Scientist: The site on this DUF1150 domain-containing protein from Pseudomonadota mixes greasy side chains with acids and amides, across helix, loop and strand. How can a nanobody cover the greasy parts without leaving buried polar groups unpaired?

The target is: MLNDENTPRFDAEPIVYIRHLGADEVQDLVPANALEGIGRPEDLFIVSSADGQQLAIVEGRDAAFAAARLHDLTPVSVH

The starting nanobody is: QVQLVESGGGLVQAGGSLRLSCAASGFTSNILGMYWYRQAPGKEREWVAAIERDDGTTRYADSVKGRFTISRDNAKNTVYLQMNSLKPEDTAVYYCNVMRRFSPRGKIFYWGQGTQVTVSA

A model of the two together, with the target as the first chain:
């Protein structure tokens, strides 16, 4: 319920969006040398700001969420 | 914190040349390389050229290979993009980018504000 105005807005941490990268997106966004250390490029996730700027790529959904939390950001999964 | 400042964009006739510069400042650890991306109106941002930090290996997107040259001046932490034989389809905002190794499986992106390149017929 959105009638309780003092509860949903107390979390002031910046929101980031975490989304899976499709194969075509990896090809256009990630130059080959940026894949170093990546075991499964099909399992890459992009972390983006609320304004849509690309902030990071991370292999694995759980790792991407953990990385956001480590930097005091609030991760939200999107499609 | 890495800060990136691009310069050198502008209006040029087809067949002409421009040289973009990107000065980087800030913390220096774990840099994978420096990159140029571009974004044309109504299109997704795409990488254009890359230069690796450690060995200076250069890479280019097929659409610019043979026409664009990426280079760096390590003493100034500056990367350049020499753009020759420009075409109207090269019109875009050009972004300087630095990638840093965040973890074995993660890379952080740093972006400049971009510089407009417009190529007229």
């Amino acid at each position: 319920m959105l009638n309780d105005e003092n509860t949903p807005r107390f979390d002031a941490e910046p929101i980031v969006y975490i989304r899976h990268l499709g194969a075509d997106e990896v090809q256009d966004l990630v130059p080959a040398n940026a894949l170093e250390g990546i075991g499964r490029p099909e399992d890459l996730f992009i972390v983006s700001s609320a304004d849509g700027q690309q902030l990071a790529i991370v292999e694995g959904r759980d790792a991407a969420f953990a990385a956001a939390r480590l930097h005091d950001l609030t991760p939200v999964s999107v499609h | 914190q890495v800060q990136l400042v691009e310069s050198g964009g502008g209006l040029v006739q087809a067949g002409g040349s421009l040289r973009l510069s990107c000065a980087a400042s800030g913390f220096t650890s774990n840099i994978l390389g420096m990159y140029w991306y571009r974004q044309a109106p109504g299109k997704e941002r795409e990488w254009v050229a890359a230069i690796e930090r450690d060995d200076g290996t250069t890479r280019y997107a097929d659409s610019v290979k043979g026409r664009f040259t990426i280079s760096r001046d390590n003493a100034k932490n500056t990367v350049y993009l020499q753009m020759n034989s420009l075409k109207p389809e090269d019109t875009a905002v050009y972004y300087c980018n630095v990638m840093r190794r965040f973890s074995p499986r993660g890379k952080i992106f740093y972006w400049g504000q971009g510089t407009q390149v417009t190529v007229s017929a």

Colleague: Every structure and outcome here is computed, with no experimental check. Numbering is sequential along each chain, not by an antibody scheme. Initially, the binder's CDR3 loop pairs backbone to backbone with the target strand at Leu55, Ile57 and Glu59, while CDR1, CDR2 and the framework meet target residues from Asp28 to Ala34.

Scientist: What does lysine 107 to serine, in CDR3, do to binding?

Colleague: It weakens predicted binding sharply, leaving no reliable pose. Lys107 lies against target Ile57 and hydrogen-bonds to the backbone there and at Glu36. Serine is probably too short to cover Ile57.

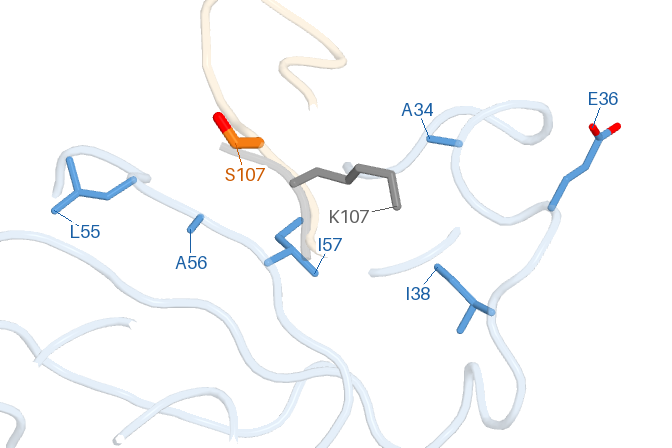
Lysine 107 to serine near target Glu36 and Ile57, with the old side chain gray, the new orange and the target blue. Dashes in these pictures mark polar contacts in a single prediction; the text goes by what most predictions agree on, which may be fewer bonds.

Scientist: Tighter or looser after glutamate 52 to lysine, phenylalanine 102 to leucine and arginine 105 to tyrosine?

Colleague: Much looser in the prediction, with no convincing placement. The original residues touch target Asn33, Ala67 and His71, and Glu59, respectively. No single replacement can be blamed.

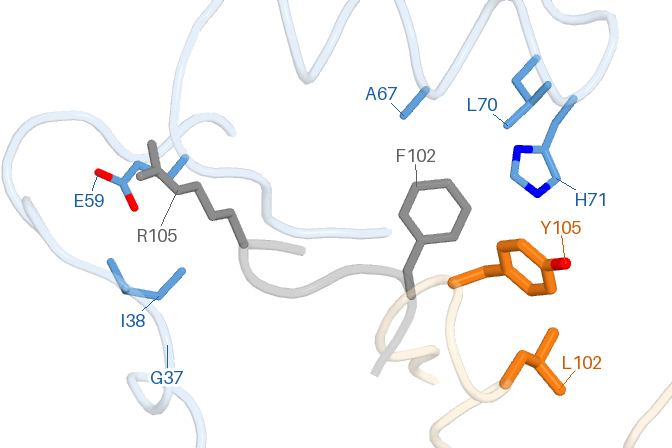
Arginine 105 to tyrosine and phenylalanine 102 to leucine, overlaid on the earlier pose near target Glu59, Ala67 and His71.

Scientist: Suppose CDR1 takes leucine 32 to isoleucine and tyrosine 35 to asparagine. What happens?

Colleague: Binding would probably weaken. Binder position 32 trades target Ala34 for Asn33. The shorter Asn35 only grazes target Pro31 and Asn33, losing the tyrosine's packing and hydrogen bond.

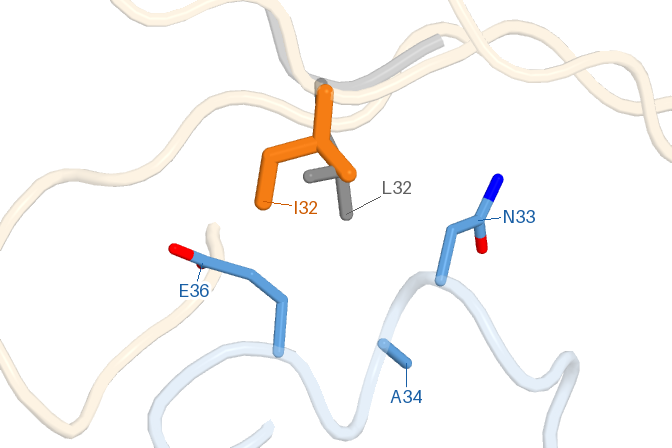
Leucine 32 to isoleucine near target Asn33 and Ala34.

Scientist: Would you expect leucine 32 to glutamine to help?

Colleague: No, it should hinder engagement. Gln32 keeps target Ala34 and adds a hydrogen bond to the Asn33 backbone, but binder Tyr35 loses Asn33. The new bond apparently fails to compensate.

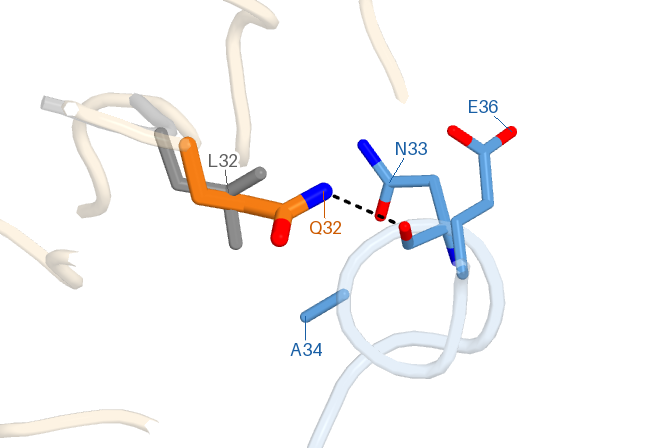
Leucine 32 to glutamine near target Asn33 and Ala34.

Scientist: Does the design with arginine 101 to threonine and glycine 106 to aspartate outperform the current lead?

Colleague: No, it is predicted to fall far behind the starting design, still our lead. The salt bridge from Arg101 to target Glu36 disappears and the pose shifts. Asp106 also brings charge near hydrophobic target Ile57 and Val58, which may be costly.

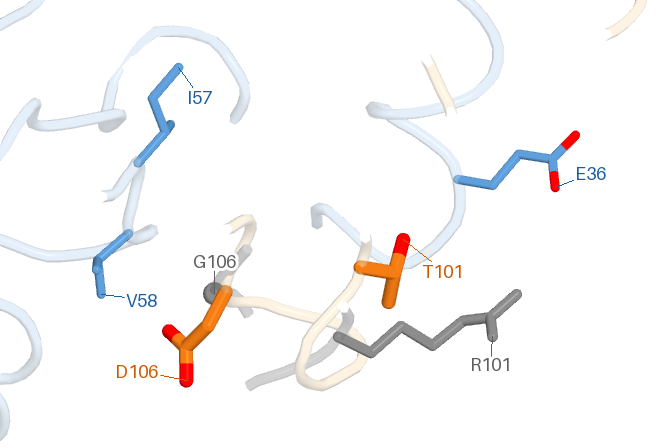
Glycine 106 to aspartate and arginine 101 to threonine near target Glu36, Ile57 and Val58.

Scientist: What do phenylalanine 102 to glutamate and lysine 107 to tryptophan do?

Colleague: They weaken modelled binding greatly. Trp107 reaches target Ala34, Ile38 and Leu44 as well as Ile57, but Glu102 gives up target Ala67 and His71, and binder Tyr37 loses target Leu29. The bulky ring may disturb the fit.

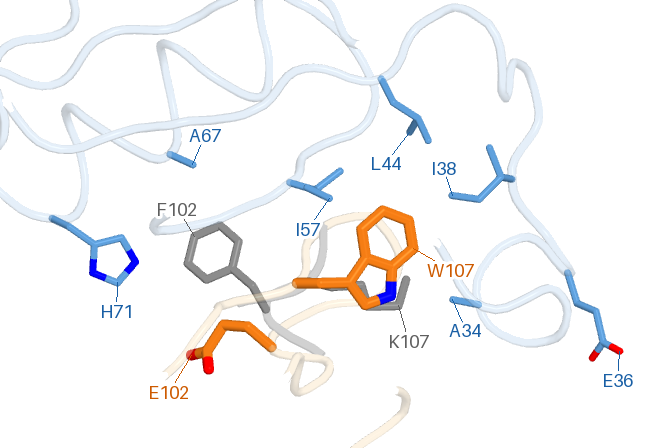
Lysine 107 to tryptophan and phenylalanine 102 to glutamate near target Ile38, Leu44, Ile57 and His71.

Scientist: Tighter or looser after aspartate 55 to threonine, glycine 106 to leucine and lysine 107 to leucine?

Colleague: Tighter, as predicted here, so all three carry forward in the current lead. Leu107 loses the bond to target Glu36 but nestles against Ala34 and Ile57, plausibly a good hydrophobic match. Leu106 only brushes the strand, and Thr55 has no lasting contact, though credit cannot be divided. The pose shifts, moving binder Tyr35 onto target Leu29.

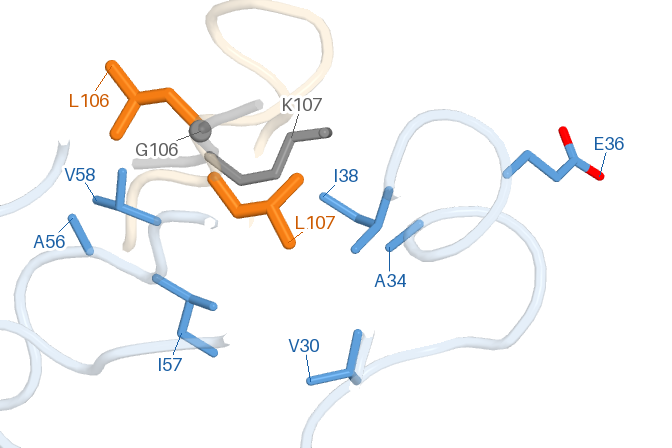
Lysine 107 to leucine and glycine 106 to leucine near target Ala34, Ile57 and Val58.

Scientist: Suppose we introduce arginine 59 to threonine and leucine 107 to asparagine?

Colleague: Binding would probably weaken drastically, and no dependable pose emerges. Binder Arg59, in CDR2, rests on target Gln27 and Asp28, which threonine may not reach. Asparagine also seems ill suited to covering target Ala34 and Ile57.

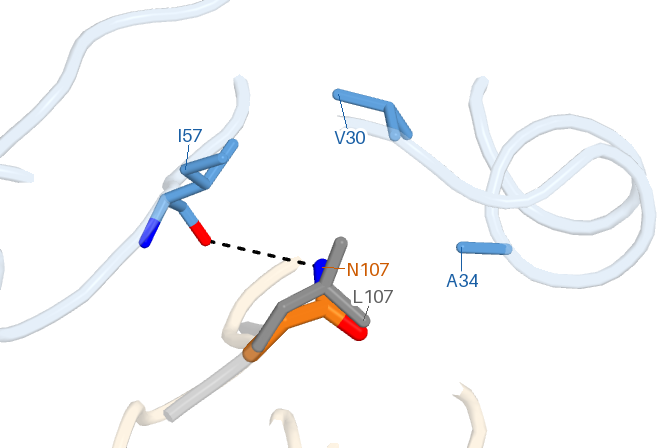
Leucine 107 to asparagine near target Ala34 and Ile57.

Scientist: Would you expect glutamate 52 to aspartate and phenylalanine 102 to glutamate to help?

Colleague: Yes, they should, and this design becomes the current lead. Asp52 keeps target Pro31 but loses a hydrogen bond to the Ala32 backbone. In this pose, neither residue at binder position 102 holds a contact. The contacts don't explain the gain.

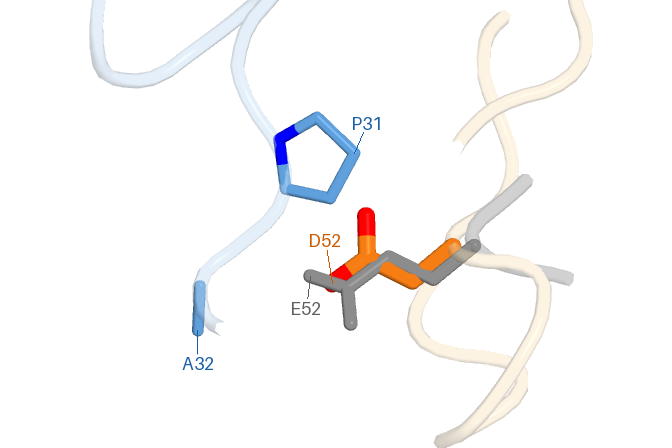
Glutamate 52 to aspartate near target Pro31 and Ala32.

Scientist: Does arginine 105 to glycine beat the current lead?

Colleague: No, predicted performance is on par, so the lead stays. The salt bridge and packing with target Glu59 vanish while the backbone hydrogen bond survives, suggesting this side chain is dispensable.

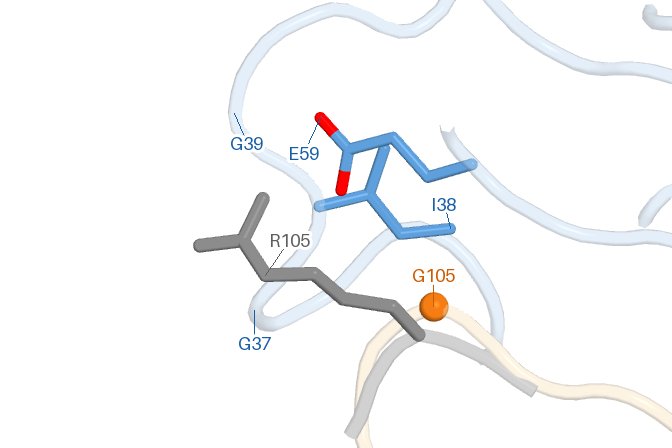
Arginine 105 to glycine near target Glu59.

Scientist: What does aspartate 52 to asparagine do alongside arginine 105 to glycine?

Colleague: The pair weakens predicted binding. Gly105 again keeps only its backbone bond. Asn52 adds a hydrogen bond to target Asn33, but binder Trp47 and Arg59 lose target Leu29 and Asp28, respectively. Since glycine alone is neutral, suspicion falls on asparagine.

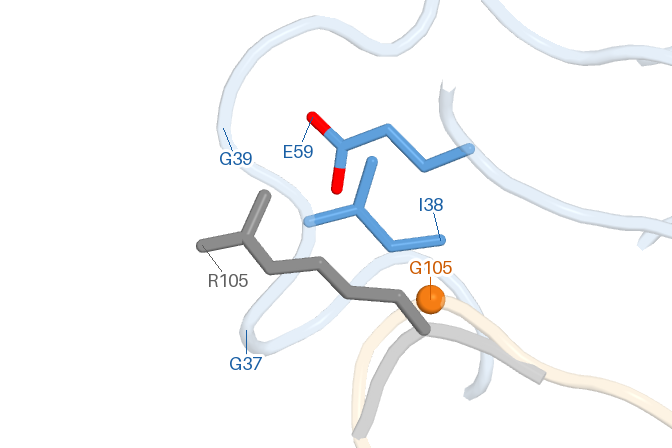
Arginine 105 to glycine beside target Ile38 and Glu59.

Scientist: Tighter or looser after arginine 105 to serine, leucine 107 to valine and phenylalanine 109 to tyrosine?

Colleague: Far looser, by prediction, although all three keep their backbone bonds. Ser105 drops the salt bridge, the shorter Val107 misses target Ala34, and Tyr109 retains the packing from target Gln54 to Ile57. Lost coverage or the added hydroxyl could be responsible.

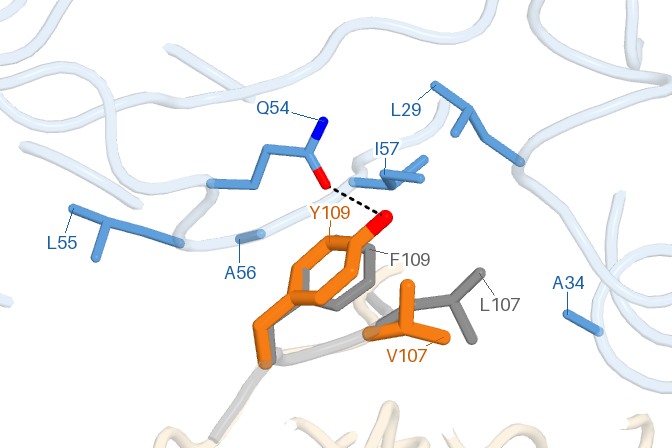
Phenylalanine 109 to tyrosine and leucine 107 to valine near target Ala34, Leu55 and Ile57.

Scientist: Suppose we make asparagine 97 to glycine, at the base of CDR3?

Colleague: Binding would likely improve, making this the current lead. Neither residue holds a target contact, but binder Asp52 gains a hydrogen bond to the target Ala32 backbone. The benefit may be indirect, perhaps from room for the loop to settle.

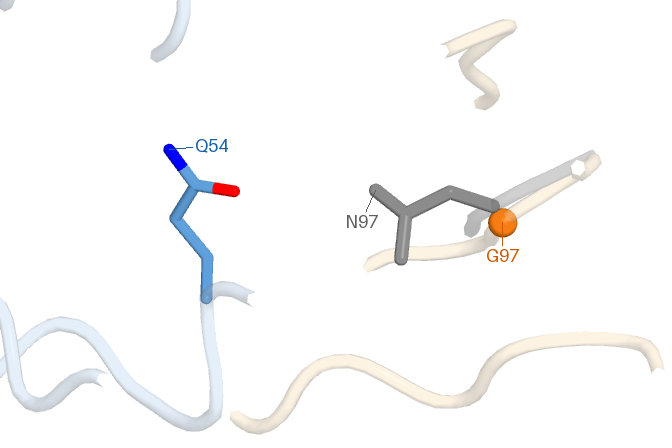
Asparagine 97 to glycine near target Gln54.

Scientist: Would you expect isoleucine 108 to glutamine to help?

Colleague: No, predicted engagement seems unaffected, and the lead stands. Both residues merely skim target Leu55 and Ala56, so polarity probably matters little here.

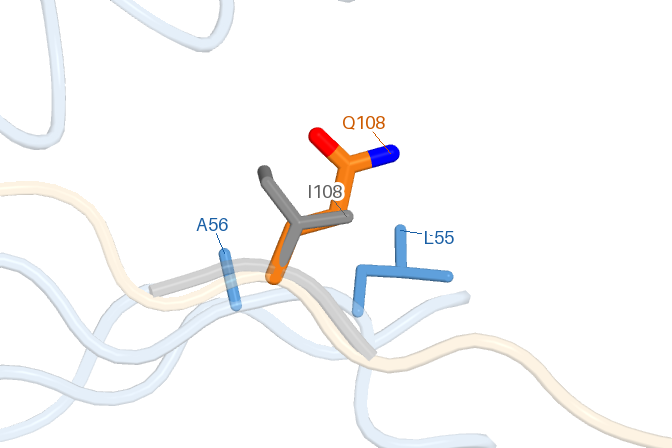
Isoleucine 108 to glutamine near target Leu55 and Ala56.

Scientist: Does arginine 59 to tyrosine outperform the current lead?

Colleague: No, it underperforms badly in the prediction. Tyr59 still touches target Asp28 but loses the packing and hydrogen bond at Gln27. Arginine's reach and positive charge probably suit this acidic spot.

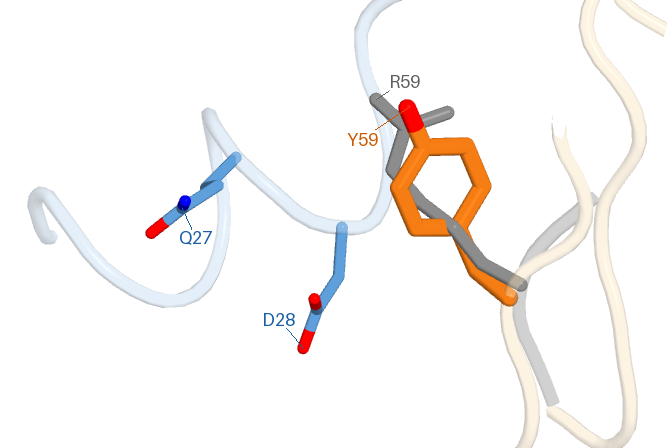
Arginine 59 to tyrosine near target Gln27 and Asp28.

Scientist: What does phenylalanine 109 to asparagine do?

Colleague: It weakens computed binding severely, with no credible pose. Phe109 spreads over target Gln54, Leu55, Ala56 and Ile57, a surface that a small polar amide presumably cannot cover.

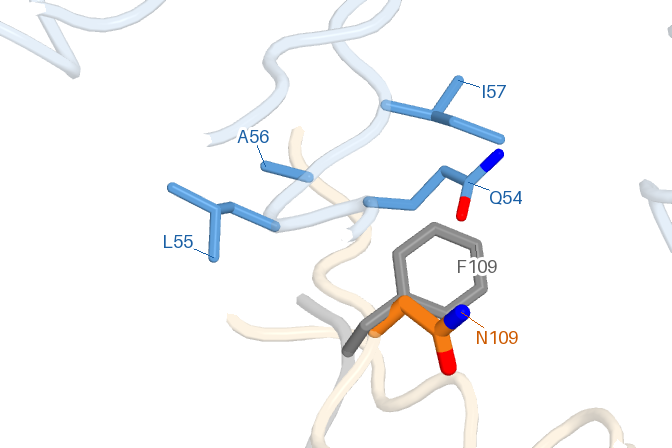
Phenylalanine 109 to asparagine, overlaid on the earlier pose near target Gln54 to Ile57.

Scientist: Tighter or looser after leucine 32 to phenylalanine, aspartate 54 to asparagine and phenylalanine 109 to leucine?

Colleague: The prediction is much looser. Binder Phe32 and Asn54 both gain packing against target Asn33, but Leu109 no longer reaches target Ala56 or Ile57. That lost coverage is a plausible cause, though it isn't isolated.

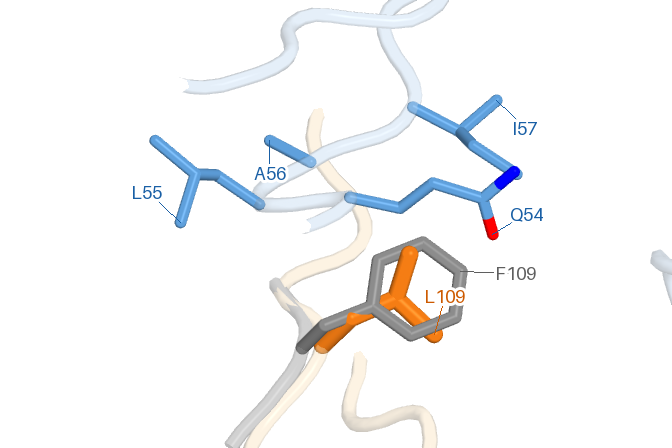
Phenylalanine 109 to leucine near target Gln54 to Ile57.

Scientist: Suppose we combine aspartate 52 to asparagine, arginine 101 to serine and proline 104 to glycine?

Colleague: Binding would probably weaken greatly. The pose shifts, taking Asn52 from target Pro31 and Ala32 to Leu70 and His71. Ser101 loses the arginine's hold on target Ala34, and Gly104, with no lasting contact, may loosen the loop.

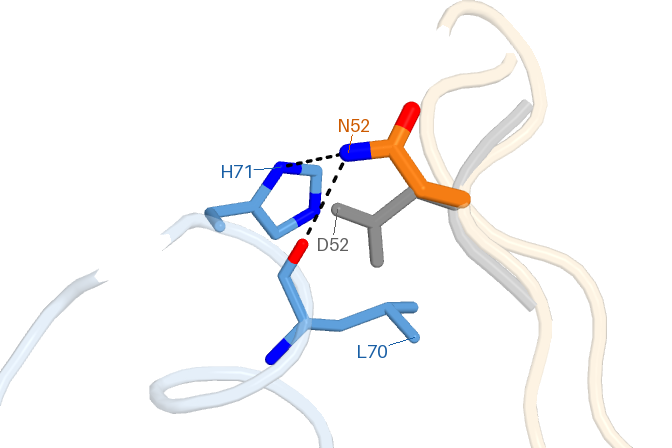
Aspartate 52 to asparagine near target Leu70 and His71, with the old binder overlaid on the new pose.

Scientist: Would you expect aspartate 54 to leucine and isoleucine 108 to tryptophan to help?

Colleague: No, predicted engagement is about the same, so neither is kept. Leu54 hardly meets target Asn33. Trp108 settles against target Leu55, Ala56 and His71, while binder Asp52 loses its bond to target Ala32. More contact need not mean a better design.

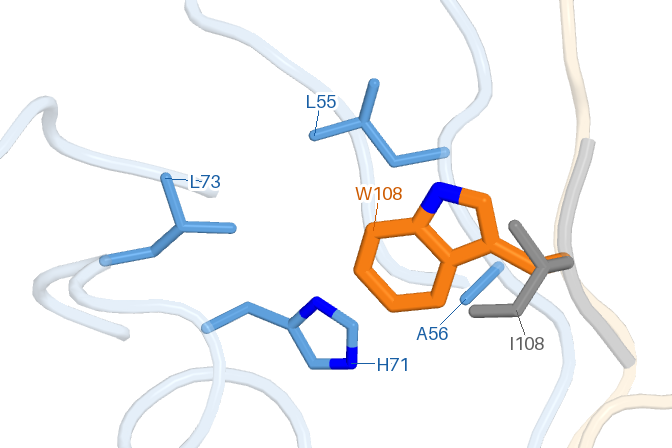
Isoleucine 108 to tryptophan near target Leu55, Ala56 and His71.

Scientist: Which design is best overall?

Colleague: The one carrying Asp52, Thr55, Gly97, Glu102, Leu106 and Leu107. It is predicted to bind far better than the start, with a confidently modelled interface.

Its sequence is: QVQLVESGGGLVQAGGSLRLSCAASGFTSNILGMYWYRQAPGKEREWVAAIDRDTGTTRYADSVKGRFTISRDNAKNTVYLQMNSLKPEDTAVYYCGVMRRESPRLLIFYWGQGTQVTVSA

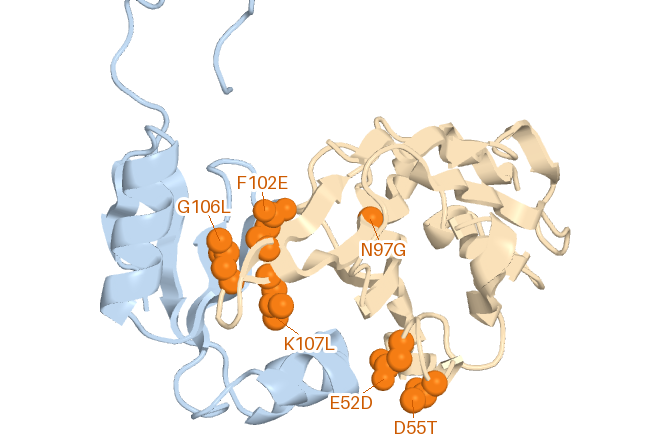
The final complex, with the target pale blue, the binder pale orange and the changed side chains as orange spheres.

Scientist: So what does this target want?

Colleague: The predictions favor CDR3 backbone pairing with target Leu55, Ile57 and Glu59, covered by a medium-sized hydrophobic leucine at binder position 107 and a phenylalanine ring at 109. They favor binder Arg59 against target Gln27 and Asp28, and designs that keep Leu32, Asp52 and Arg101 around target Pro31 to Ala34, Tyr35 on target Leu29, and glycine at 97.

Binder position 108 tolerates variety, and 105 can lose its salt bridge. The predictions argue against small polar residues at 107 or 109, against glutamine at 32, and against giving up Arg59.